Side-chain edits in a nanobody against an addiction module antidote protein

Target, an addiction module antidote protein from Alphaproteobacteria: MGHPHRHQGRPKTCEVIDFDEAMLNACPPEVQADLMMEARLLAGVFAPHGDATALERIAIQLSAGERDGEMDRAHARRVAAALKRLARDR

Starting nanobody: QVQLVESGGGLVQPGGSLRLSCAASGFTLSDKNSSWVRQAPGEGFEWVSSIETDGNTYDGDSAKGRFTTSRDDAKNTLYLQMSNLQPEDTGVYYCATHDPDSPRPKDLSWGQGTQVTVSS

The two are predicted to dock like this:
């Protein structure tokens, strides 16, 4: 068992953890619902026709710290993870 | 100076209709993608509908079959025609715009909102 940022060089697909999904699933259900609501807002505003590539681009911009503050950054990462979940369903 | 001003909200009975307006100044509305967004008391923001520069509209689940989004380019104004309103439609309605080539949340322009209350 390795650290979250470290793999032992074996086949990557078997050991890759989707940290975004794990982070979302660790949230209480009501927080997950709020995050998904916020993600659907951004998806509707910026990609109303459901373009998965556009959703992933928005998620990257949020994760890159387009907003100030560490608390804003943690929230932004959770919203970005919710956007990636939406994009997968497209 | 870029400005968006929503109006047309008010108190209406269930089953009623309202027409919301969003007047834009300082820029040409038809050059932007525009959206209606609402916030019910104690809730997060919900996407209602969008209209893109080409005039195509897209509706969220709450709007389908009941709300119509339009834009009057001569008046530089976005509209939301709401019908068959129900108490769960109560909230503050905002218009928001962004450059079609710049899909970043920080680049959204927002109005101040207009209150819609659906109650007996």
């Amino acid at each position: 068992m390795g650290h979250p940022h470290r793999h032992q060089g074996r086949p990557k697909t078997c050991e890759v953890i989707d940290f975004d999904e794990a982070m979302l699933n660790a949230c209480p259900p009501e927080v997950q619902a709020d995050l998904m609501m916020e993600a659907r807002l951004l998806a509707g505003v910026f990609a109303p026709h459901g373009d998965a590539t556009a959703l992933e681009r928005i998620a990257i911009q949020l994760s890159a710290g387009e907003r100030d503050g560490e608390m804003d950054r943690a929230h932004a990462r959770r919203v970005a993870a919710a956007l990636k979940r939406l994009a997968r369903d497209r | 100076q870029v400005q968006l001003v929503e109006s047309g909200g008010g108190l209406v009975q269930p089953g009623g209709s309202l027409r919301l307006s969003c007047a834009a100044s300082g820029f040409t509305l038809s050059d932007k993608n525009s959206s209606w967004v609402r916030q019910a008391p104690g809730e997060g923001f919900e996407w209602v509908s969008s209209i893109e520069t080409d005039g195509n509209t897209y509706d969220g689940d709450s709007a389908k079959g009941r709300f119509t989004t339009s834009r009057d380019d001569a008046k530089n104004t976005l509209y939301l025609q709401m019908s068959n309103l129900q108490p769960e439609d109560t909230g503050v309605y905002y218009c928001a715009t962004h450059d079609p080539d710049s899909p970043r949340p920080k680049d959204l322009s927002w109005g101040q909102g207009t209150q819609v209350t659906v109650s007996s």

The site includes the target's helical residues L41, L42, G44, V45 and F46, the adjoining loop at P48 and H49, and a second loop around E66 to D68. At the start, the binder's framework covers L41, CDR2 meets P48 and H49, and CDR3 lies over F46. All structures and binding effects are computed with a model, and none is measured. Numbering is sequential along each chain, not by an antibody scheme. Edits are always in the binder, and each mutant is compared with the template, the best design up to that point.

1. Think of Y58R as a predicted downgrade to binding. This CDR2 tyrosine rests against target P48 and H49. Arginine keeps both contacts and adds a hydrogen bond to the P48 backbone, but binder W47 loses touch with P48. The new bond apparently does not make up for the ring.

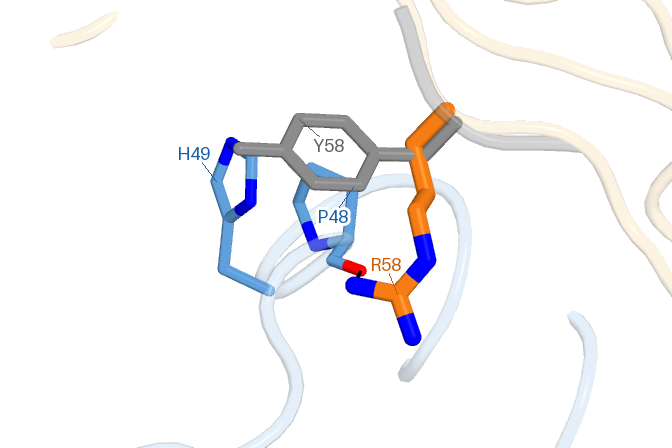
Y58R beside target P48 and H49, with the old side chain gray, the new one orange and target residues blue. In every panel, a dashed line is a polar contact in that particular model; the text goes by what most predictions agree on, which may be fewer bonds.

2. S50G appears, in the model, to have little effect on binding. The CDR2 serine hydrogen-bonds to the backbone of target G44 and touches P48. Glycine does neither, and the bond from binder E52 to target H49 also goes, so these contacts seem dispensable here.

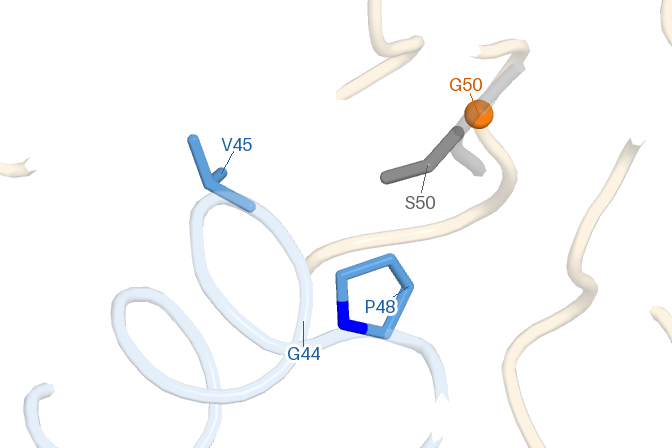
S50G with target G44, V45 and P48.

3. Once Y58N is in the sequence, predicted affinity is lower. Asparagine still touches target P48, but trades the ring's packing against H49 for a hydrogen bond. A small amide probably covers this loop less well.

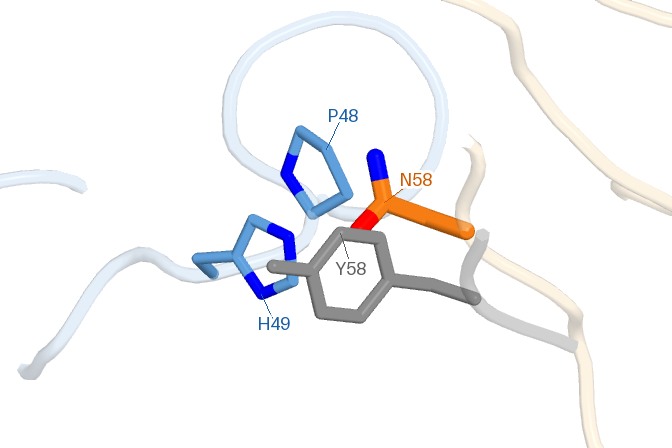
Y58N with target P48 and H49.

4. L108K probably leaves the binder binding much less tightly, by the model's estimate. The CDR3 leucine lies against target V45 and F46, and the mutant cannot be placed reliably. Putting a charge on this hydrophobic patch is the likely cost.

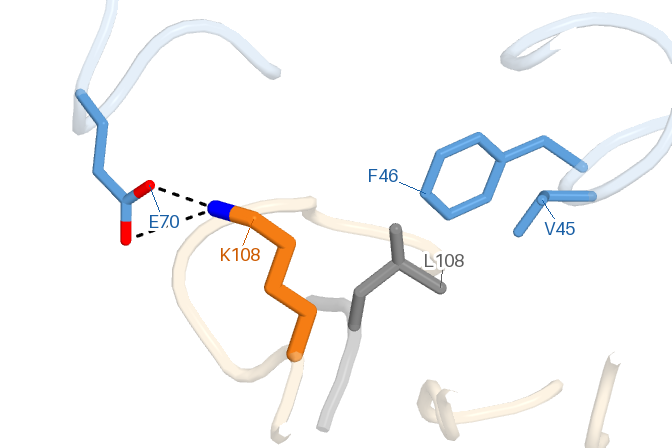
L108K with target V45, F46 and E70.

5. Judged against the template, E52D+P103T+P105I confers about the same predicted binding. The shorter D52 loses the hydrogen bond to target H49. In CDR3, T103 leaves target F46 to touch I58 and hydrogen-bond to Q61, while I105 keeps only L42 of the proline's partners L42, F46 and L62. Gains and losses may cancel.

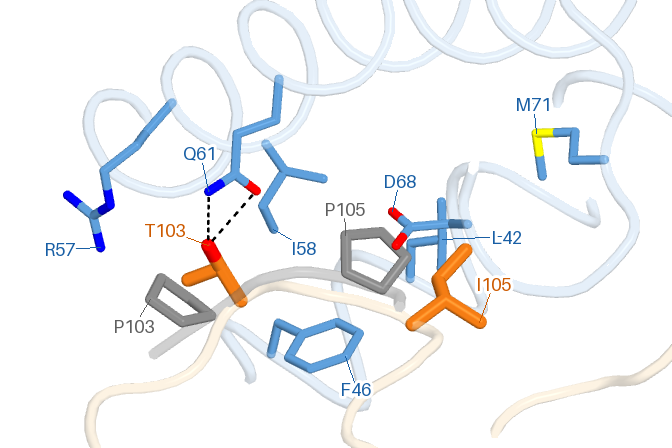
P105I and P103T with target L42, F46, I58 and Q61.

6. Think of Y58M as a downgrade to modelled binding. Methionine reaches target P48 and H49 just as tyrosine does, so the contacts do not explain the loss. A flat, rigid ring may suit them better than a flexible chain.

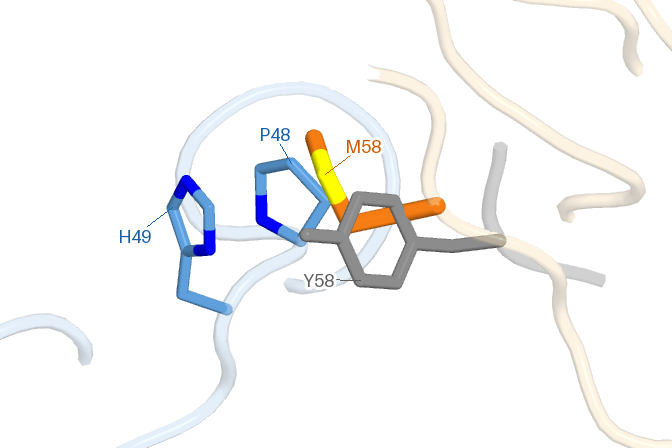
Y58M with target P48 and H49.

7. N56R+Y58R+P105I appears to improve predicted binding, and becomes the template. In CDR2, R56 reaches target H49, which asparagine did not consistently touch. R58 again bonds to the P48 backbone, though it lies near the like-charged target R90. I105 keeps target L42 and F46 and exchanges L62 for D68. Binder E52 gains packing against P48 and H49, while W47 and L108 lose target V45. Since Y58R alone was unfavorable, the gain presumably comes from its partners or from the combination.

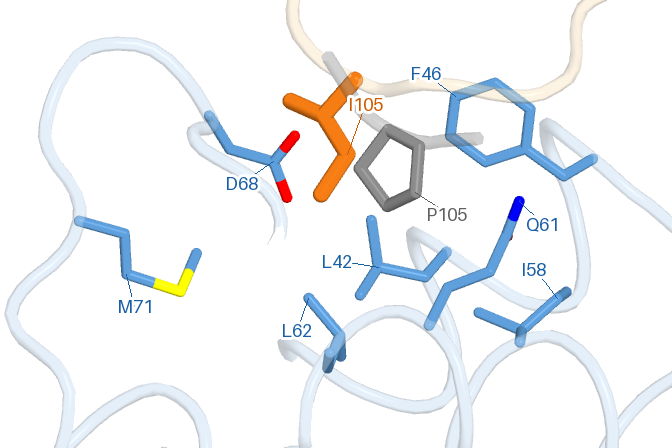
P105I with target L42, F46, L62 and D68.

8. Once E52A+T57V+I105V is in the sequence, expected affinity is far lower. A52 gives up the glutamate's packing and hydrogen bond at the target's P48–H49 loop, and V57 loses a backbone bond to H49. V105 keeps target F46 and bonds backbone to backbone with R67, but leaves L42 and D68. Both CDRs lose coverage, and no single edit can be blamed.

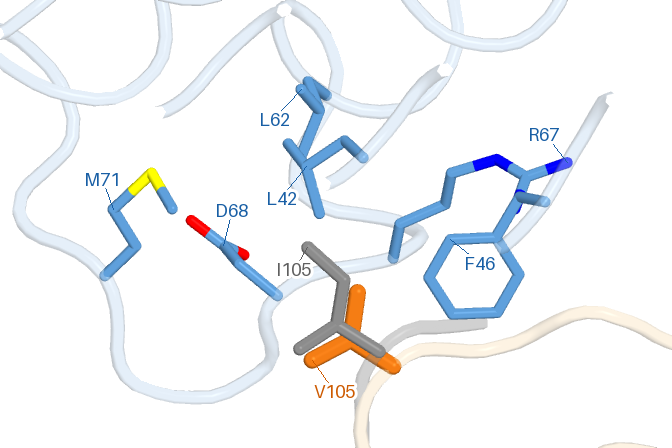
I105V with target L42, F46, R67 and D68.

9. H98R probably leaves the binder binding more tightly, according to the model, and is carried forward. The CDR3 histidine touches target F46 and hydrogen-bonds to the V45 backbone. Arginine keeps both and adds a bond to the F46 backbone, while binder L108 regains V45. Its long chain and several donors plausibly suit the free carbonyls at this helix end, outweighing losses such as the bond from binder W47 to target G44.

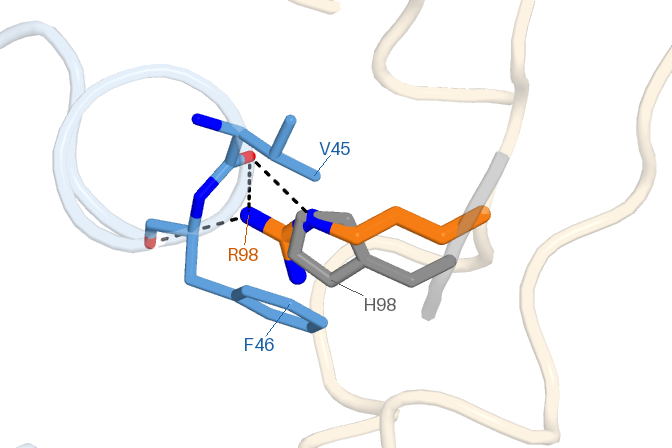
H98R with target V45 and F46.

10. Judged against the template, S50K confers greatly diminished predicted binding. No dependable complex emerges. Serine sits close to target G44 and P48, and since glycine was tolerated earlier, lysine's bulk or charge is a likelier problem than the missing hydroxyl.

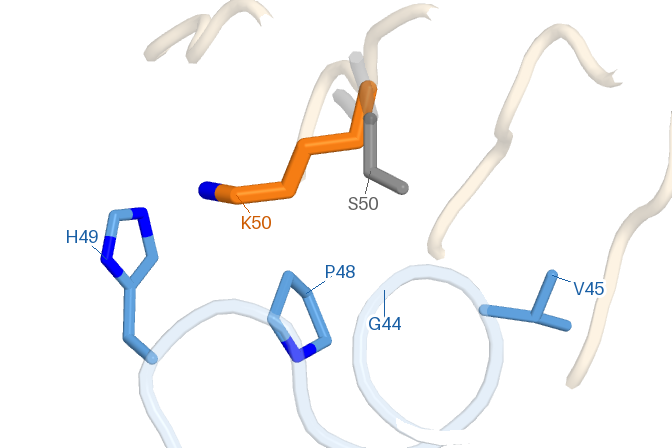
S50K with target G44, V45, P48 and H49.

11. Think of R98G as a large predicted downgrade. Glycine loses the bonds to the backbone of target V45 and F46, and only grazes F46. Binder I105 also leaves F46, while P103 moves onto it and loses its backbone bond to target R67. R98 thus seems to anchor CDR3.

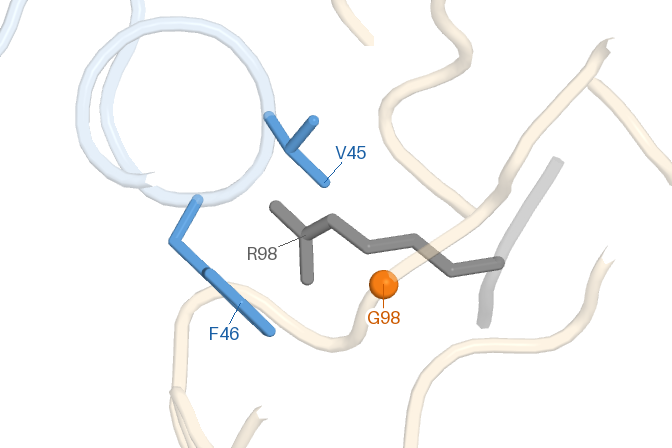
R98G with target V45 and F46.

12. R98Y+P103I+L108Y appears to impair modelled binding severely. The mutant has no trustworthy placement, so its contacts are unknown. Removing the arginine's backbone bonds and crowding two rings around target V45 and F46 could be responsible, but the edits cannot be separated.

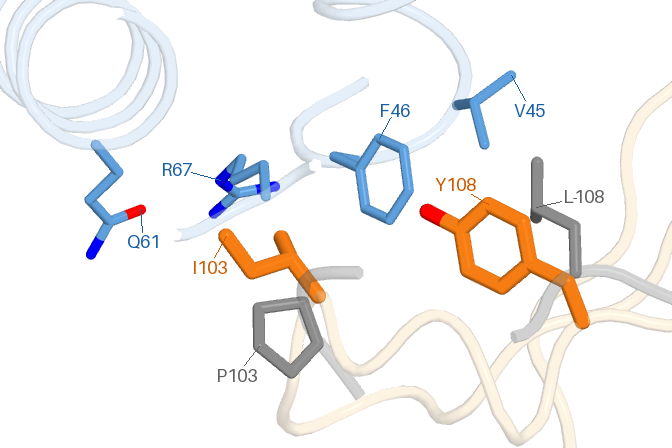
P103I and L108Y, with the mutant laid onto the template's pose, near target V45, F46, Q61 and R67.

13. Once R56Q+T57Q+P103Y is in the sequence, computed affinity is much lower. Q56 still touches target H49, but Q57 loses its backbone bond there. Y103 keeps the backbone bond to target R67 and adds packing against E66 and R67. These modest changes do not account for so large a drop, though losing the arginine may contribute.

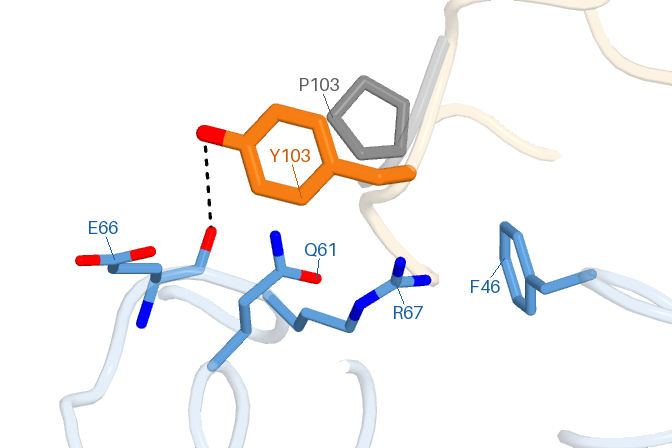
P103Y with target F46, Q61, E66 and R67.

14. R56A+P103V+L108W probably leaves the binder binding far less tightly, as modelled. A56 loses target H49, V103 leaves R67 for F46 and L62, and W108 adds L42 to the leucine's contacts. The whole binder shifts, and its S50 no longer bonds to target G44. The added hydrophobic contacts may come at the expense of the original fit.

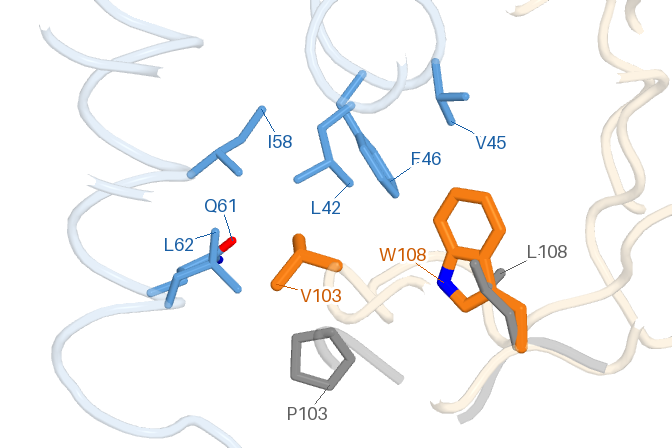
P103V and L108W, with the old binder laid onto the new pose, near target L42, V45, F46 and L62.

15. Judged against the template, R56I confers sharply diminished predicted binding. Isoleucine still touches target H49, but binder E52 and T57 both lose their hydrogen bonds to it, and R58 gains one. Arginine may organize CDR2 around H49, perhaps by pairing with E52, in a way a branched hydrophobic residue cannot.

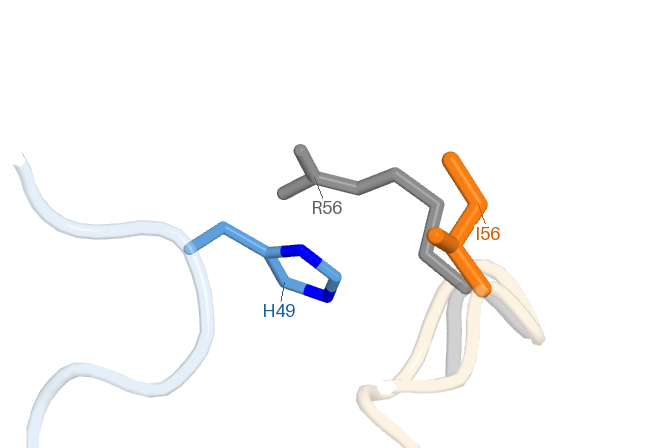
R56I with target H49.

16. Think of R104D as an expected downgrade to binding. This CDR3 arginine only brushes target F46, E66 and R67. Aspartate lies against R67 and hydrogen-bonds to the G69 backbone, but comes close to D68. Repulsion from this acidic loop probably outweighs the new contacts.

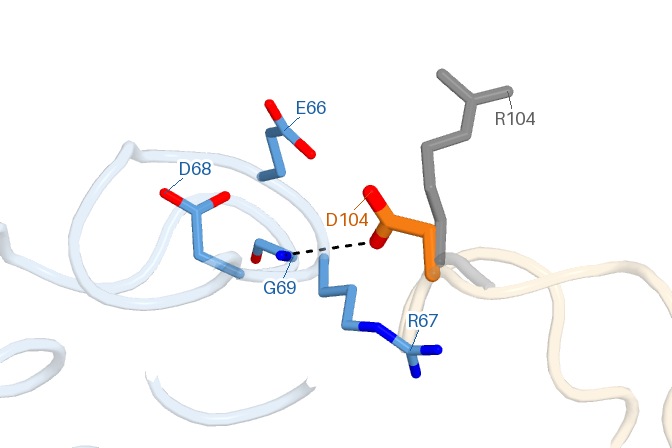
R104D with target E66, R67, D68 and G69.

17. T57F appears to leave predicted binding about the same. The backbone bond to target H49 is lost and the ring makes little contact, while binder W47 recovers its bond to target G44. This side chain seems to contribute little.

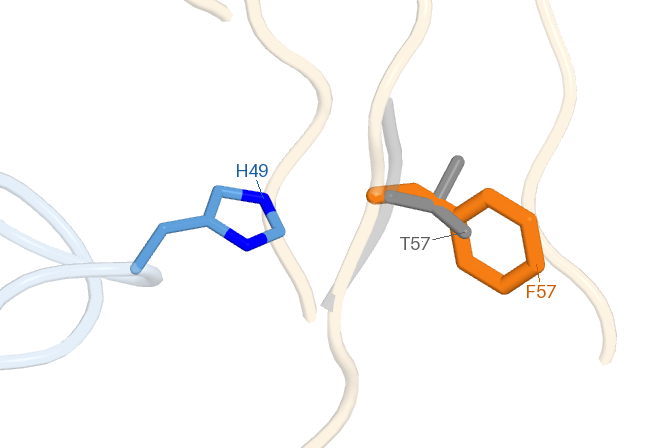
T57F with target H49.

18. Once P103I is in the sequence, predicted affinity is higher, and the edit is kept. Isoleucine retains the proline's backbone bond to target R67 and adds packing against that residue, plausibly along its aliphatic stem. This suggests that the loss in mutant 12 arose from its tyrosines or from the combination.

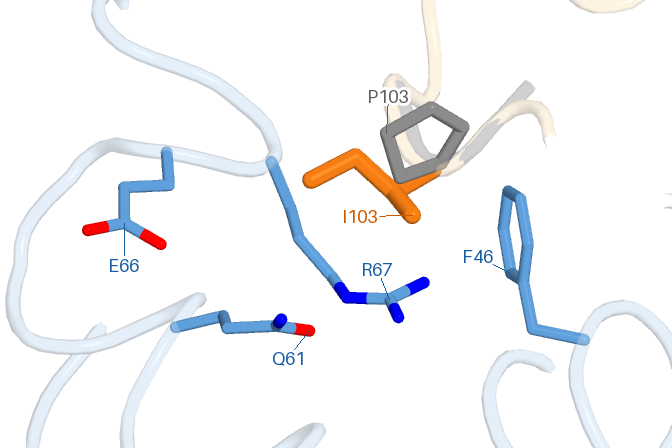
P103I with target F46, Q61, E66 and R67.

19. S50T+E52R+R98Y probably leaves the binder binding much less tightly, in the model's view. The complex is too uncertain to read contacts from. The edits enlarge residue 50 beside target G44, reverse a charge beside H49, and remove the arginine that bonds to V45 and F46. Any of these could contribute.

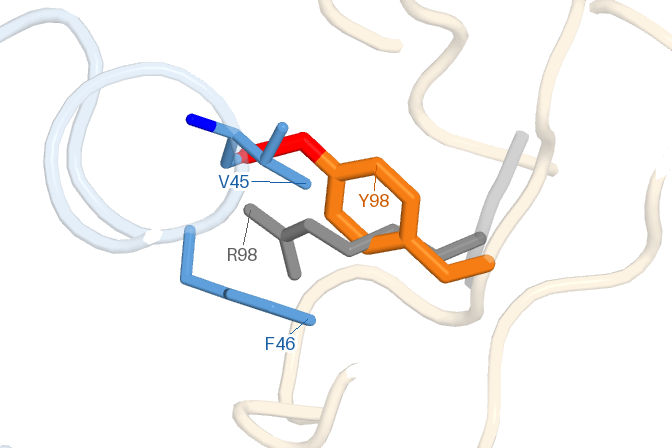
R98Y with target V45 and F46.

The best design is mutant 18, which carries N56R+Y58R+H98R+P103I+P105I. Its interface is modelled with confidence, and it is predicted to bind far better than the start.

Final nanobody: QVQLVESGGGLVQPGGSLRLSCAASGFTLSDKNSSWVRQAPGEGFEWVSSIETDGRTRDGDSAKGRFTTSRDDAKNTLYLQMSNLQPEDTGVYYCATRDPDSIRIKDLSWGQGTQVTVSS

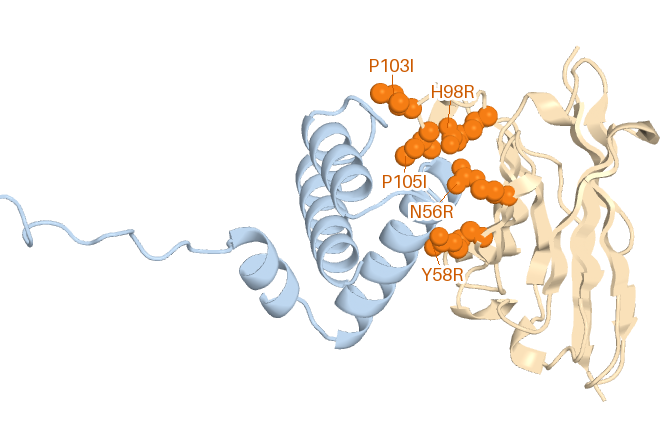
The final complex, with the target pale blue, the binder pale orange and the side chains that differ from the start as orange spheres.

The predictions favor a binder that covers the target's hydrophobic helix and holds the loop on either side. Framework V37 and W47 cover target L41, and aliphatic I105 and L108 cover L42, V45 and F46. Arginine is the preferred residue tried at 98, where it bonds to the backbone of target V45 and F46. Isoleucine at 103 adds packing against target R67. At the target's P48–H49 loop, the favored set is E52, R56 and R58, with R56 the best supported individually. R58 is carried only as part of a combination, and as a single edit it fares worse than tyrosine. Position 57 tolerates a ring, while 50 is best kept small.

The predictions disfavor lysine at 50 or 108, an acid at 104 near target D68, and replacing R56 or R98. Large aromatics at 98 or 108 are also suspect, although they appear only alongside other edits.